# Side-chain swaps in a minibinder against a DUF1905 domain-containing protein

Target, a DUF1905 domain-containing protein: MVTFSTTLLQLGNNVGIEVPEDIVLGFGVGKRVPVIVTIAGYSYPSTTAVMGGKFLLPLAKEHREASGVSGGETHEVTLTHDTSSRETPVPDDLAEALGTAGVREVFDGLAPSKRKEHVWQVESAKAEATRERRIAKIVDSLG

Starting binder: SDEEEFQQMVELLAEMKDKSVSEVEKIARKQIKKNKFPMYGFWSIYGKAGRYFFNKVAEELDQ

The two are predicted to dock like this:
């Protein structure tokens, strides 16, 4: 787990987190590092992207709204190596809900990091009611 | 390689815009053809051409 301060990069209407090279390489797993990102008390999974010799993590609108952060602000960011990310198995209850709603193919067509985020949201739920609500939210977002 | 960075840009935008990788790639390749972007070396959002390309793809995805 590594914490650093950075100014969030505004890219038109989109926001990214630039990760220093020494932090990326310091995980010891190459340049594309699957991580859990924590910012302003909010966590989401992502994977570092290499673009023009720099390292970026996307900060989607959903995550900006949940965390209350904006591009151009300076924040502490914590990265934890996500060792569960080699393949993203879909939990049986999420798979069943996706199938019942007829959106499993939509889910399978999402970016790998987005599929991982949905699975992480379901699996990180501590209460069954929270888990069921998150499954329903995921299904509704794809329908 | 340039193809790897292109695919990483596609995946990054798919995550940012909550769109499928397939849809983003289709739009990105359409923008390459439409705007006659060079085949290689322009994927960096830190360069003027790469930022313009990124913005054009992102704008079309918002439509």
């Amino acid at each position: 787990m590594v914490t650093f301060s950075t100014t969030l990069l505004q890219l038109g209407n989109n926001v990214g987190i630039e990760v220093p090279e020494d932090i990326v390489l310091g995980f010891g797993v190459g340049k594309r590092v699957p991580v859990i990102v924590t910012i302003a008390g909010y966590s989401y999974p992502s994977t570092t992207a290499v673009m023009g010799g720099k390292f970026l993590l996307p900060l989607a609108k959903e995550h900006r709204e949940a965390s209350g952060v904006s591009g151009g602000e300076t924040h502490e960011v914590t990265l934890t190596h996500d060792t569960s990310s080699r393949e993203t198995p879909v939990p049986d209850d999420l798979a069943e809900a996706l199938g019942t709603a007829g959106v499993r193919e939509v889910f399978d067509g999402l970016a790998p990091s987005k599929r991982k985020e949905h699975v992480w949201q379901v699996e990180s739920a501590k209460a069954e009611a929270t888990r069921e609500r998150r499954i329903a939210k995921i299904v509704d977002s794809l329908g | 390689s340039d193809e790897e960075e292109f695919q990483q840009m596609v995946e990054l935008l798919a995550e940012m815009k909550d769109k499928s990788v397939s849809e983003v790639e289709k739009i990105a390749r359409k923008q390459i053809k439409k705007n006659k972007f060079p085949m290689y070396g322009f994927w960096s959002i830190y360069g003027k051409a790469g930022r313009y390309f990124f913005n054009k793809v992102a704008e079309e995805l918002d439509q």

All structures and binding outcomes here are computed predictions, and none comes from an experiment.

## 1. Q8->D and S44->N

With Q8->D in helix 1 and S44->N in a loop, the mutant ranks higher than the start and becomes the working design. D8 keeps glutamine's hydrogen bond to the target's V50 backbone and adds a salt bridge to target R32, which binder E11 gives up. N44 rests against target G52, which serine only grazed. The new charge pairing may help, though neither swap is tested alone.

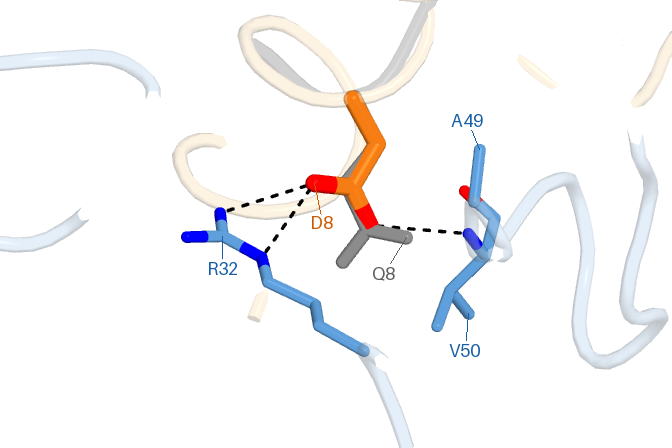
Q8->D near target R32, A49 and V50, with the old binder overlaid on the new pose, the old side chain gray, the new one orange and target residues blue. Here and below, any dashes link polar atoms that lie close in one sampled model; the discussion ignores those that don't recur across predictions.

## 2. E11->T and F54->I

Pairing E11->T with F54->I is predicted to be damaging, so the working design stays. In helix 1, E11 hydrogen-bonds to target S113, whereas the shorter threonine merely brushes target A111. In helix 3, F54 lies against target L11, but isoleucine meets target M51 instead. Either lost contact could account for the decline.

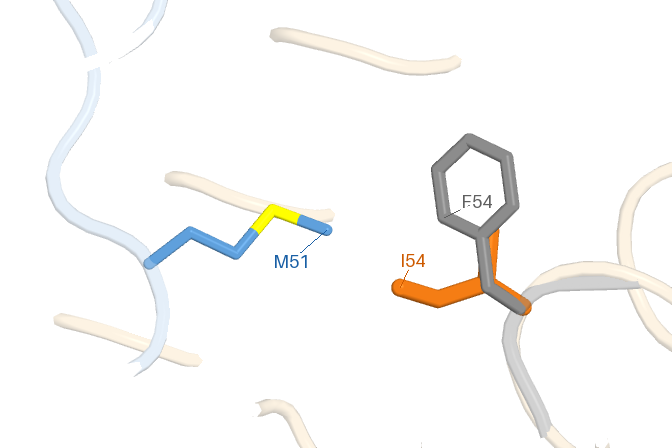
F54->I beside target M51, with the old binder overlaid on the new pose.

## 3. S20->F and F54->Y

The mutant carrying S20->F and F54->Y ranks far lower and is dropped. Beforehand, the binder's loop residue S20 touches target W120, and its F54 touches target L11. The mutant cannot be placed reliably, so its contacts are unknown. A bulky ring in the loop or a hydroxyl beside leucine might fit poorly.

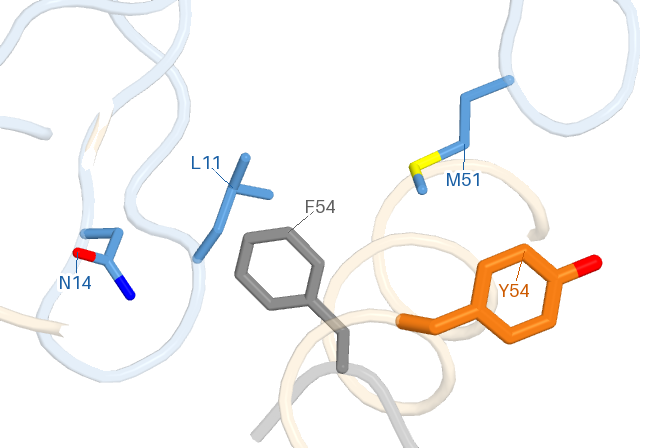
F54->Y with target L11, N14 and M51.

## 4. F42->L and A58->S

Together, F42->L and A58->S are predicted to stabilize the complex, and both carry forward. Binder loop position 42 has no persistent target contact with either side chain. In helix 3, A58 hardly reaches target N14, while serine hydrogen-bonds to it. A salt bridge also appears between binder E4 and target R32. A small hydroxyl meeting an amide is a plausible gain, although L42 may contribute indirectly.

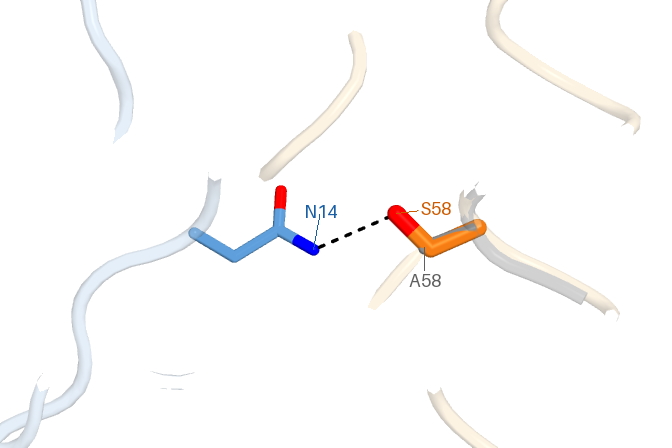
A58->S beside target N14.

## 5. E5->I and M16->Y

E5->I and M16->Y, both in helix 1, are predicted to be strongly damaging and are not kept. Isoleucine loses E5's contact with target V50 and its hydrogen bond to the target's G52 backbone. Tyrosine retains methionine's contacts with target N14 and P58 and adds a bond to the backbone of target V15. Binder E4 and D8 also lose contacts with target R32, suggesting that the start of the helix loosens.

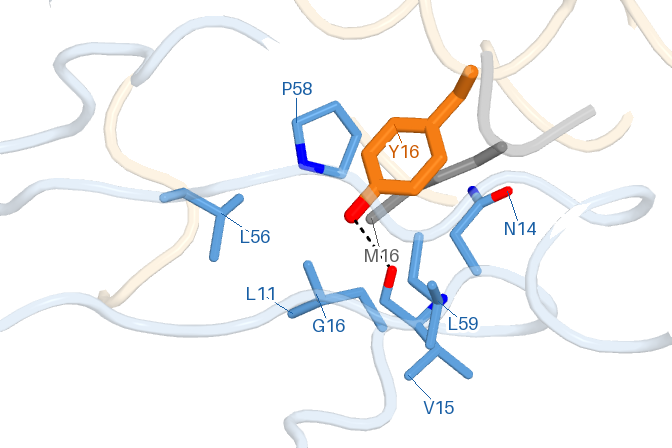
M16->Y among target residues including N14, V15 and P58.

## 6. L13->W and K17->A

With L13->W and K17->A in helix 1, the mutant ranks far below the working design, which stands. Tryptophan, like leucine, only skims target N14, and alanine cannot make K17's hydrogen bond to that residue. Farther off, binder E4 loses target R32, and binder E5 loses target V50 and G52. The missing bond, or a helix displaced by the large ring, could be responsible.

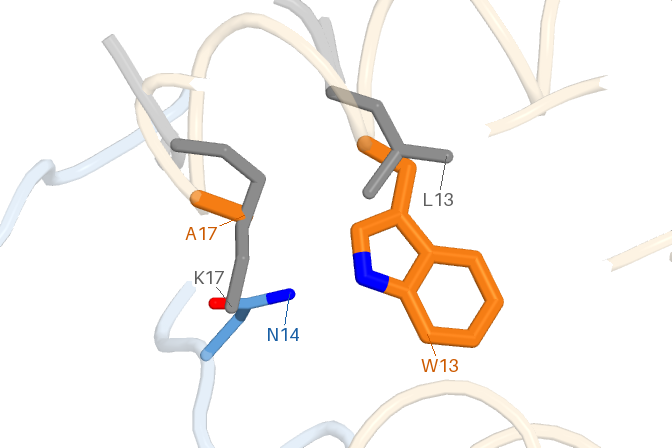
L13->W and K17->A with target N14.

## 7. E5->K and S22->K

The swaps E5->K and S22->K are predicted to destabilize the complex, and neither is retained. Position 22, in helix 2, has no lasting target contact before or after. K5 gives up glutamate's contacts with target V50 and G52, and binder D8 loses its bond to the target's V50 backbone. A new salt bridge from binder D18 to target K114 apparently does not compensate.

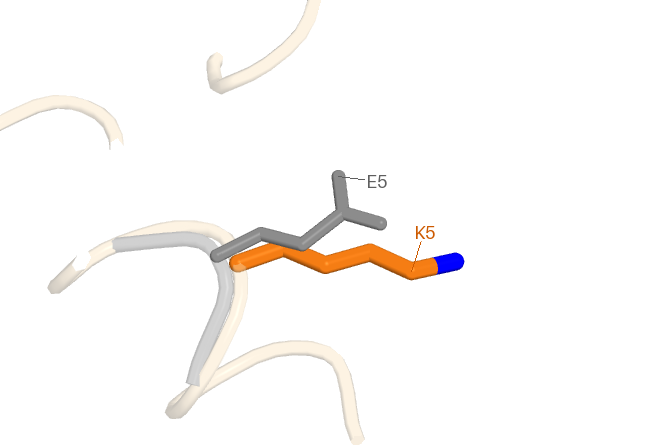
E5->K, with the old binder overlaid on the new pose and no target residue near enough to draw.

## 8. E5->V and E11->F

Combining E5->V with E11->F in helix 1 gives a mutant that ranks lower and is set aside. Valine loses the hydrogen bond to target G52 and only grazes target M51. Phenylalanine trades E11's bonds to target S113 for contact with target P112. Both swaps remove hydrogen-bonding side chains, so the cost may be shared.

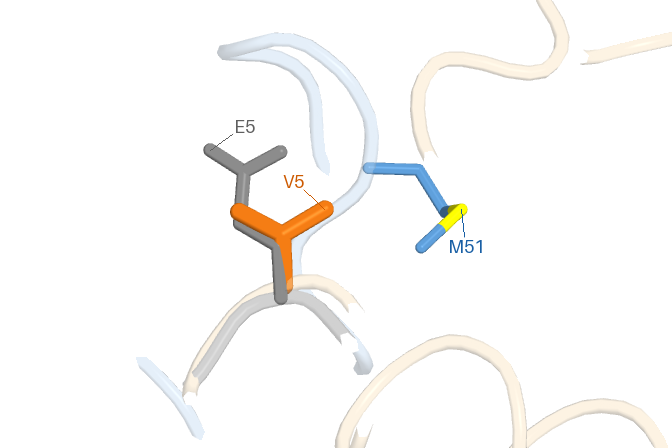
E5->V near target M51, with the old binder overlaid on the new pose.

## 9. D8->F and M16->K

D8->F with M16->K is predicted to be severely damaging, leaving the working design as it is. No dependable binding arrangement emerges, so only the old helix 1 contacts offer clues. Phenylalanine cannot reproduce D8's salt bridge to target R32, and lysine brings a charge to where M16 lies against target N14 and P58. Either change could disrupt docking.

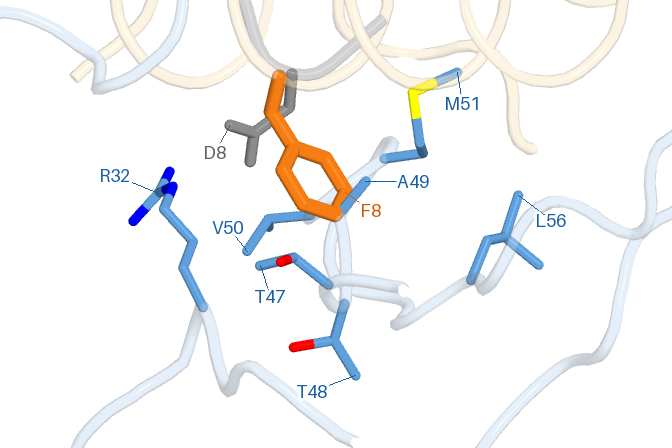
D8->F near target residues including R32, A49 and V50, with the mutant overlaid on the earlier design's pose.

## 10. L12->K and F54->M

The L12->K and F54->M mutant ranks much lower and is discarded. Its position on the target is uncertain. In the working design, L12 of helix 1 nestles among target A49, L56 and P58, and burying a charge in that nonpolar patch is probably costly. Removing the binder's F54 ring from target L11 may add to the penalty.

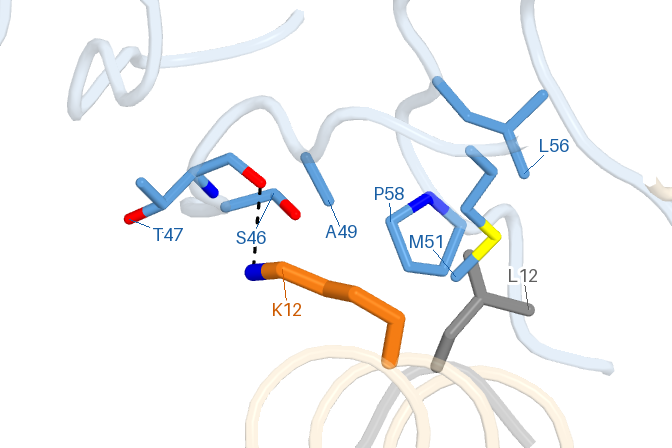
L12->K among target residues including A49, L56 and P58.

## 11. L12->F and M16->Q

L12->F and M16->Q in helix 1 are predicted to be advantageous, and both enter the working design. F12 keeps leucine's partners and also reaches target L11, M51 and L57, so the ring seems to fill the hydrophobic patch more fully. Q16 preserves contact with target N14 and P58 and hydrogen-bonds to the target's V15 backbone. Y16 makes that bond too in mutant 5, so the bond alone does not guarantee improvement.

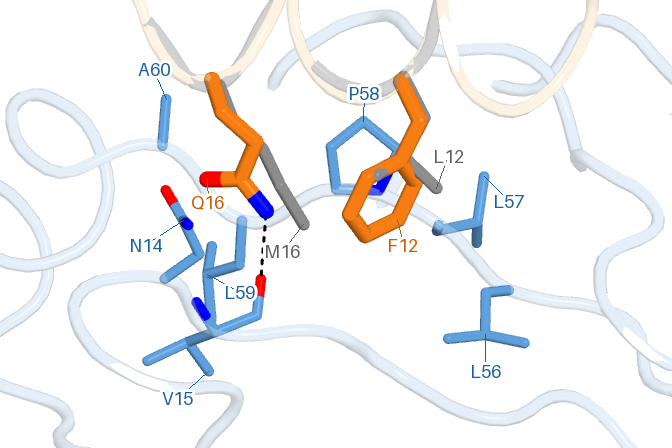
L12->F and M16->Q near target residues including N14, V15, L56 and P58, with the old binder overlaid on the new pose.

## 12. D8->Q and E15->Q

Introducing D8->Q and E15->Q is predicted to destabilize the complex greatly, so both acids stay in helix 1. Q8 still bonds to the target's V50 backbone but cannot form a salt bridge with target R32. Binder E4 also loses its bridge to that arginine, while binder E11 gains one. Q15 keeps target S113 and P58 but loses the hydrogen bond to target S46. With so much contact preserved, negative charge at one or both positions likely matters.

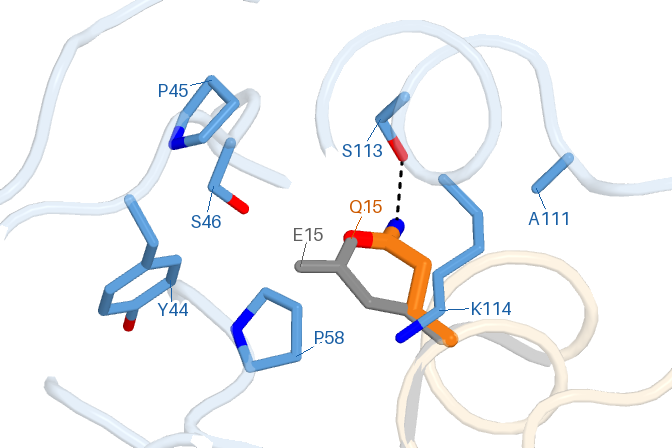
E15->Q with target residues including S46, P58, S113 and K114.

## 13. W43->F and A49->L

The mutant with W43->F and A49->L ranks higher and takes over as the working design. Binder loop residue 43 bonds to target G52 backbone to backbone, whichever ring it carries. Position 49 in helix 3 makes no consistent target contact as alanine or leucine. The contacts do not explain this gain.

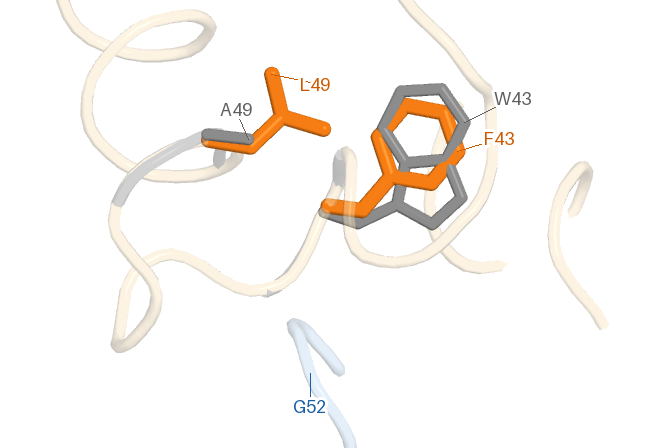
W43->F and A49->L with target G52.

## 14. F12->Y and R51->A

F12->Y and R51->A are predicted to be tolerated, ranking about level with the working design, which is unchanged. Tyrosine covers much the same patch as phenylalanine, touching target A49 in place of target L11. In helix 3, R51 only brushes target Q10 and L11, and alanine still grazes the latter. Keeping the ring and trimming a peripheral side chain plausibly changes little.

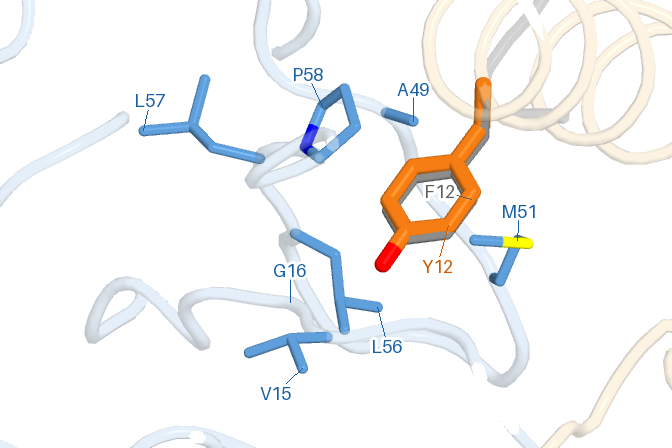
F12->Y among target residues including A49, M51, L56 and P58.

## 15. E5->L and M9->Q

With E5->L and M9->Q in helix 1, the mutant ranks lower and is not carried forward. Leucine still touches target V50 but lacks glutamate's hydrogen bonds to the backbone of target G52 and G53. Q9 meets target M51 as methionine does, though with a more polar group. The lost bonds are a likely cause, possibly alongside a poorer match at position 9.

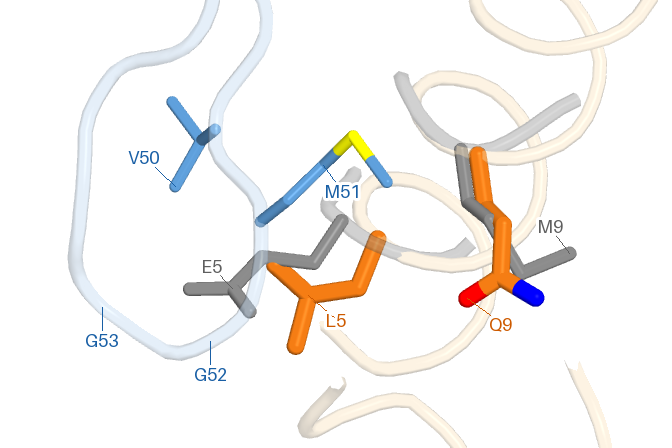
E5->L and M9->Q with target V50, M51, G52 and G53.

## 16. E4->W and I45->W

E4->W plus I45->W is predicted to be highly damaging, and neither swap is adopted. In helix 1, W4 leans on target R32 but forfeits the salt bridge. In the loop, W45 keeps isoleucine's contacts with target L11 and M51 and extends to target G52, while binder F43 and N44 lose their hold on that glycine. The larger ring may crowd out its neighbours.

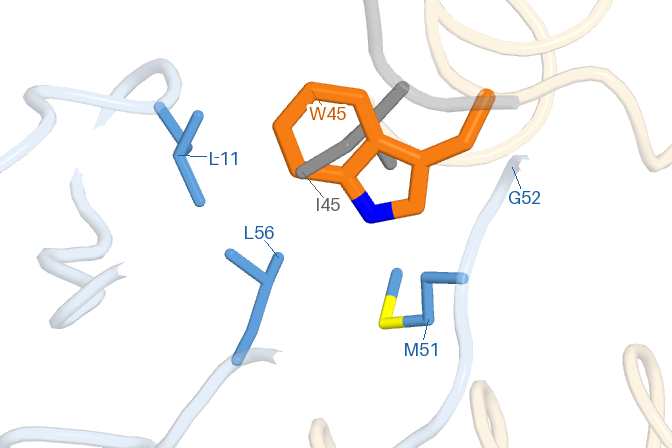
I45->W with target L11, M51, G52 and L56.

## The final design and what the target favors

The best design is mutant 13, which carries Q8->D, L12->F, M16->Q, F42->L, W43->F, S44->N, A49->L and A58->S. It ranks far higher than the start, and its interface is predicted with confidence.

Final binder: SDEEEFQDMVEFLAEQKDKSVSEVEKIARKQIKKNKFPMYGLFNIYGKLGRYFFNKVSEELDQ

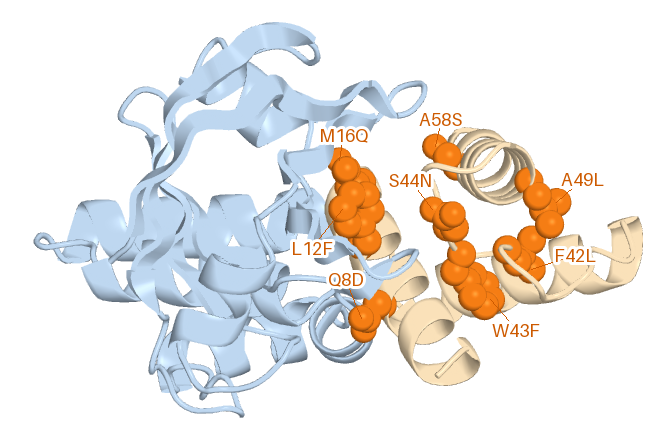
The whole final complex, with the target pale blue, the binder pale orange and side chains that differ from the start as orange spheres.

The predictions favor a binder whose helix 1 carries much of the interface around a hydrophobic centre. An aromatic ring at binder position 12 covers target M51, L56, L57 and P58. Binder M9, I45 and F54 extend this nonpolar surface across target M51 and L11. Binder Y46, never varied, touches target L9 and K54 and hydrogen-bonds to target E18.

Around that centre, the predictions favor acids. Binder E4 and D8 pair with target R32, binder E5 bonds to the backbone of target G52 and G53, and binder E15 bonds to target S46. Polar side chains at binder positions 16, 17 and 58 appear to suit target N14 and the adjacent V15 backbone.

The modelled outcomes argue against removing those acids, replacing E11 or F54, putting lysine at binder position 12 or 16, or adding tryptophan at 13 or 45. Because every mutant carries two swaps, each preference is an inference. The case for E5 recurs most often, since mutants bearing isoleucine, lysine, valine or leucine there all rank lower.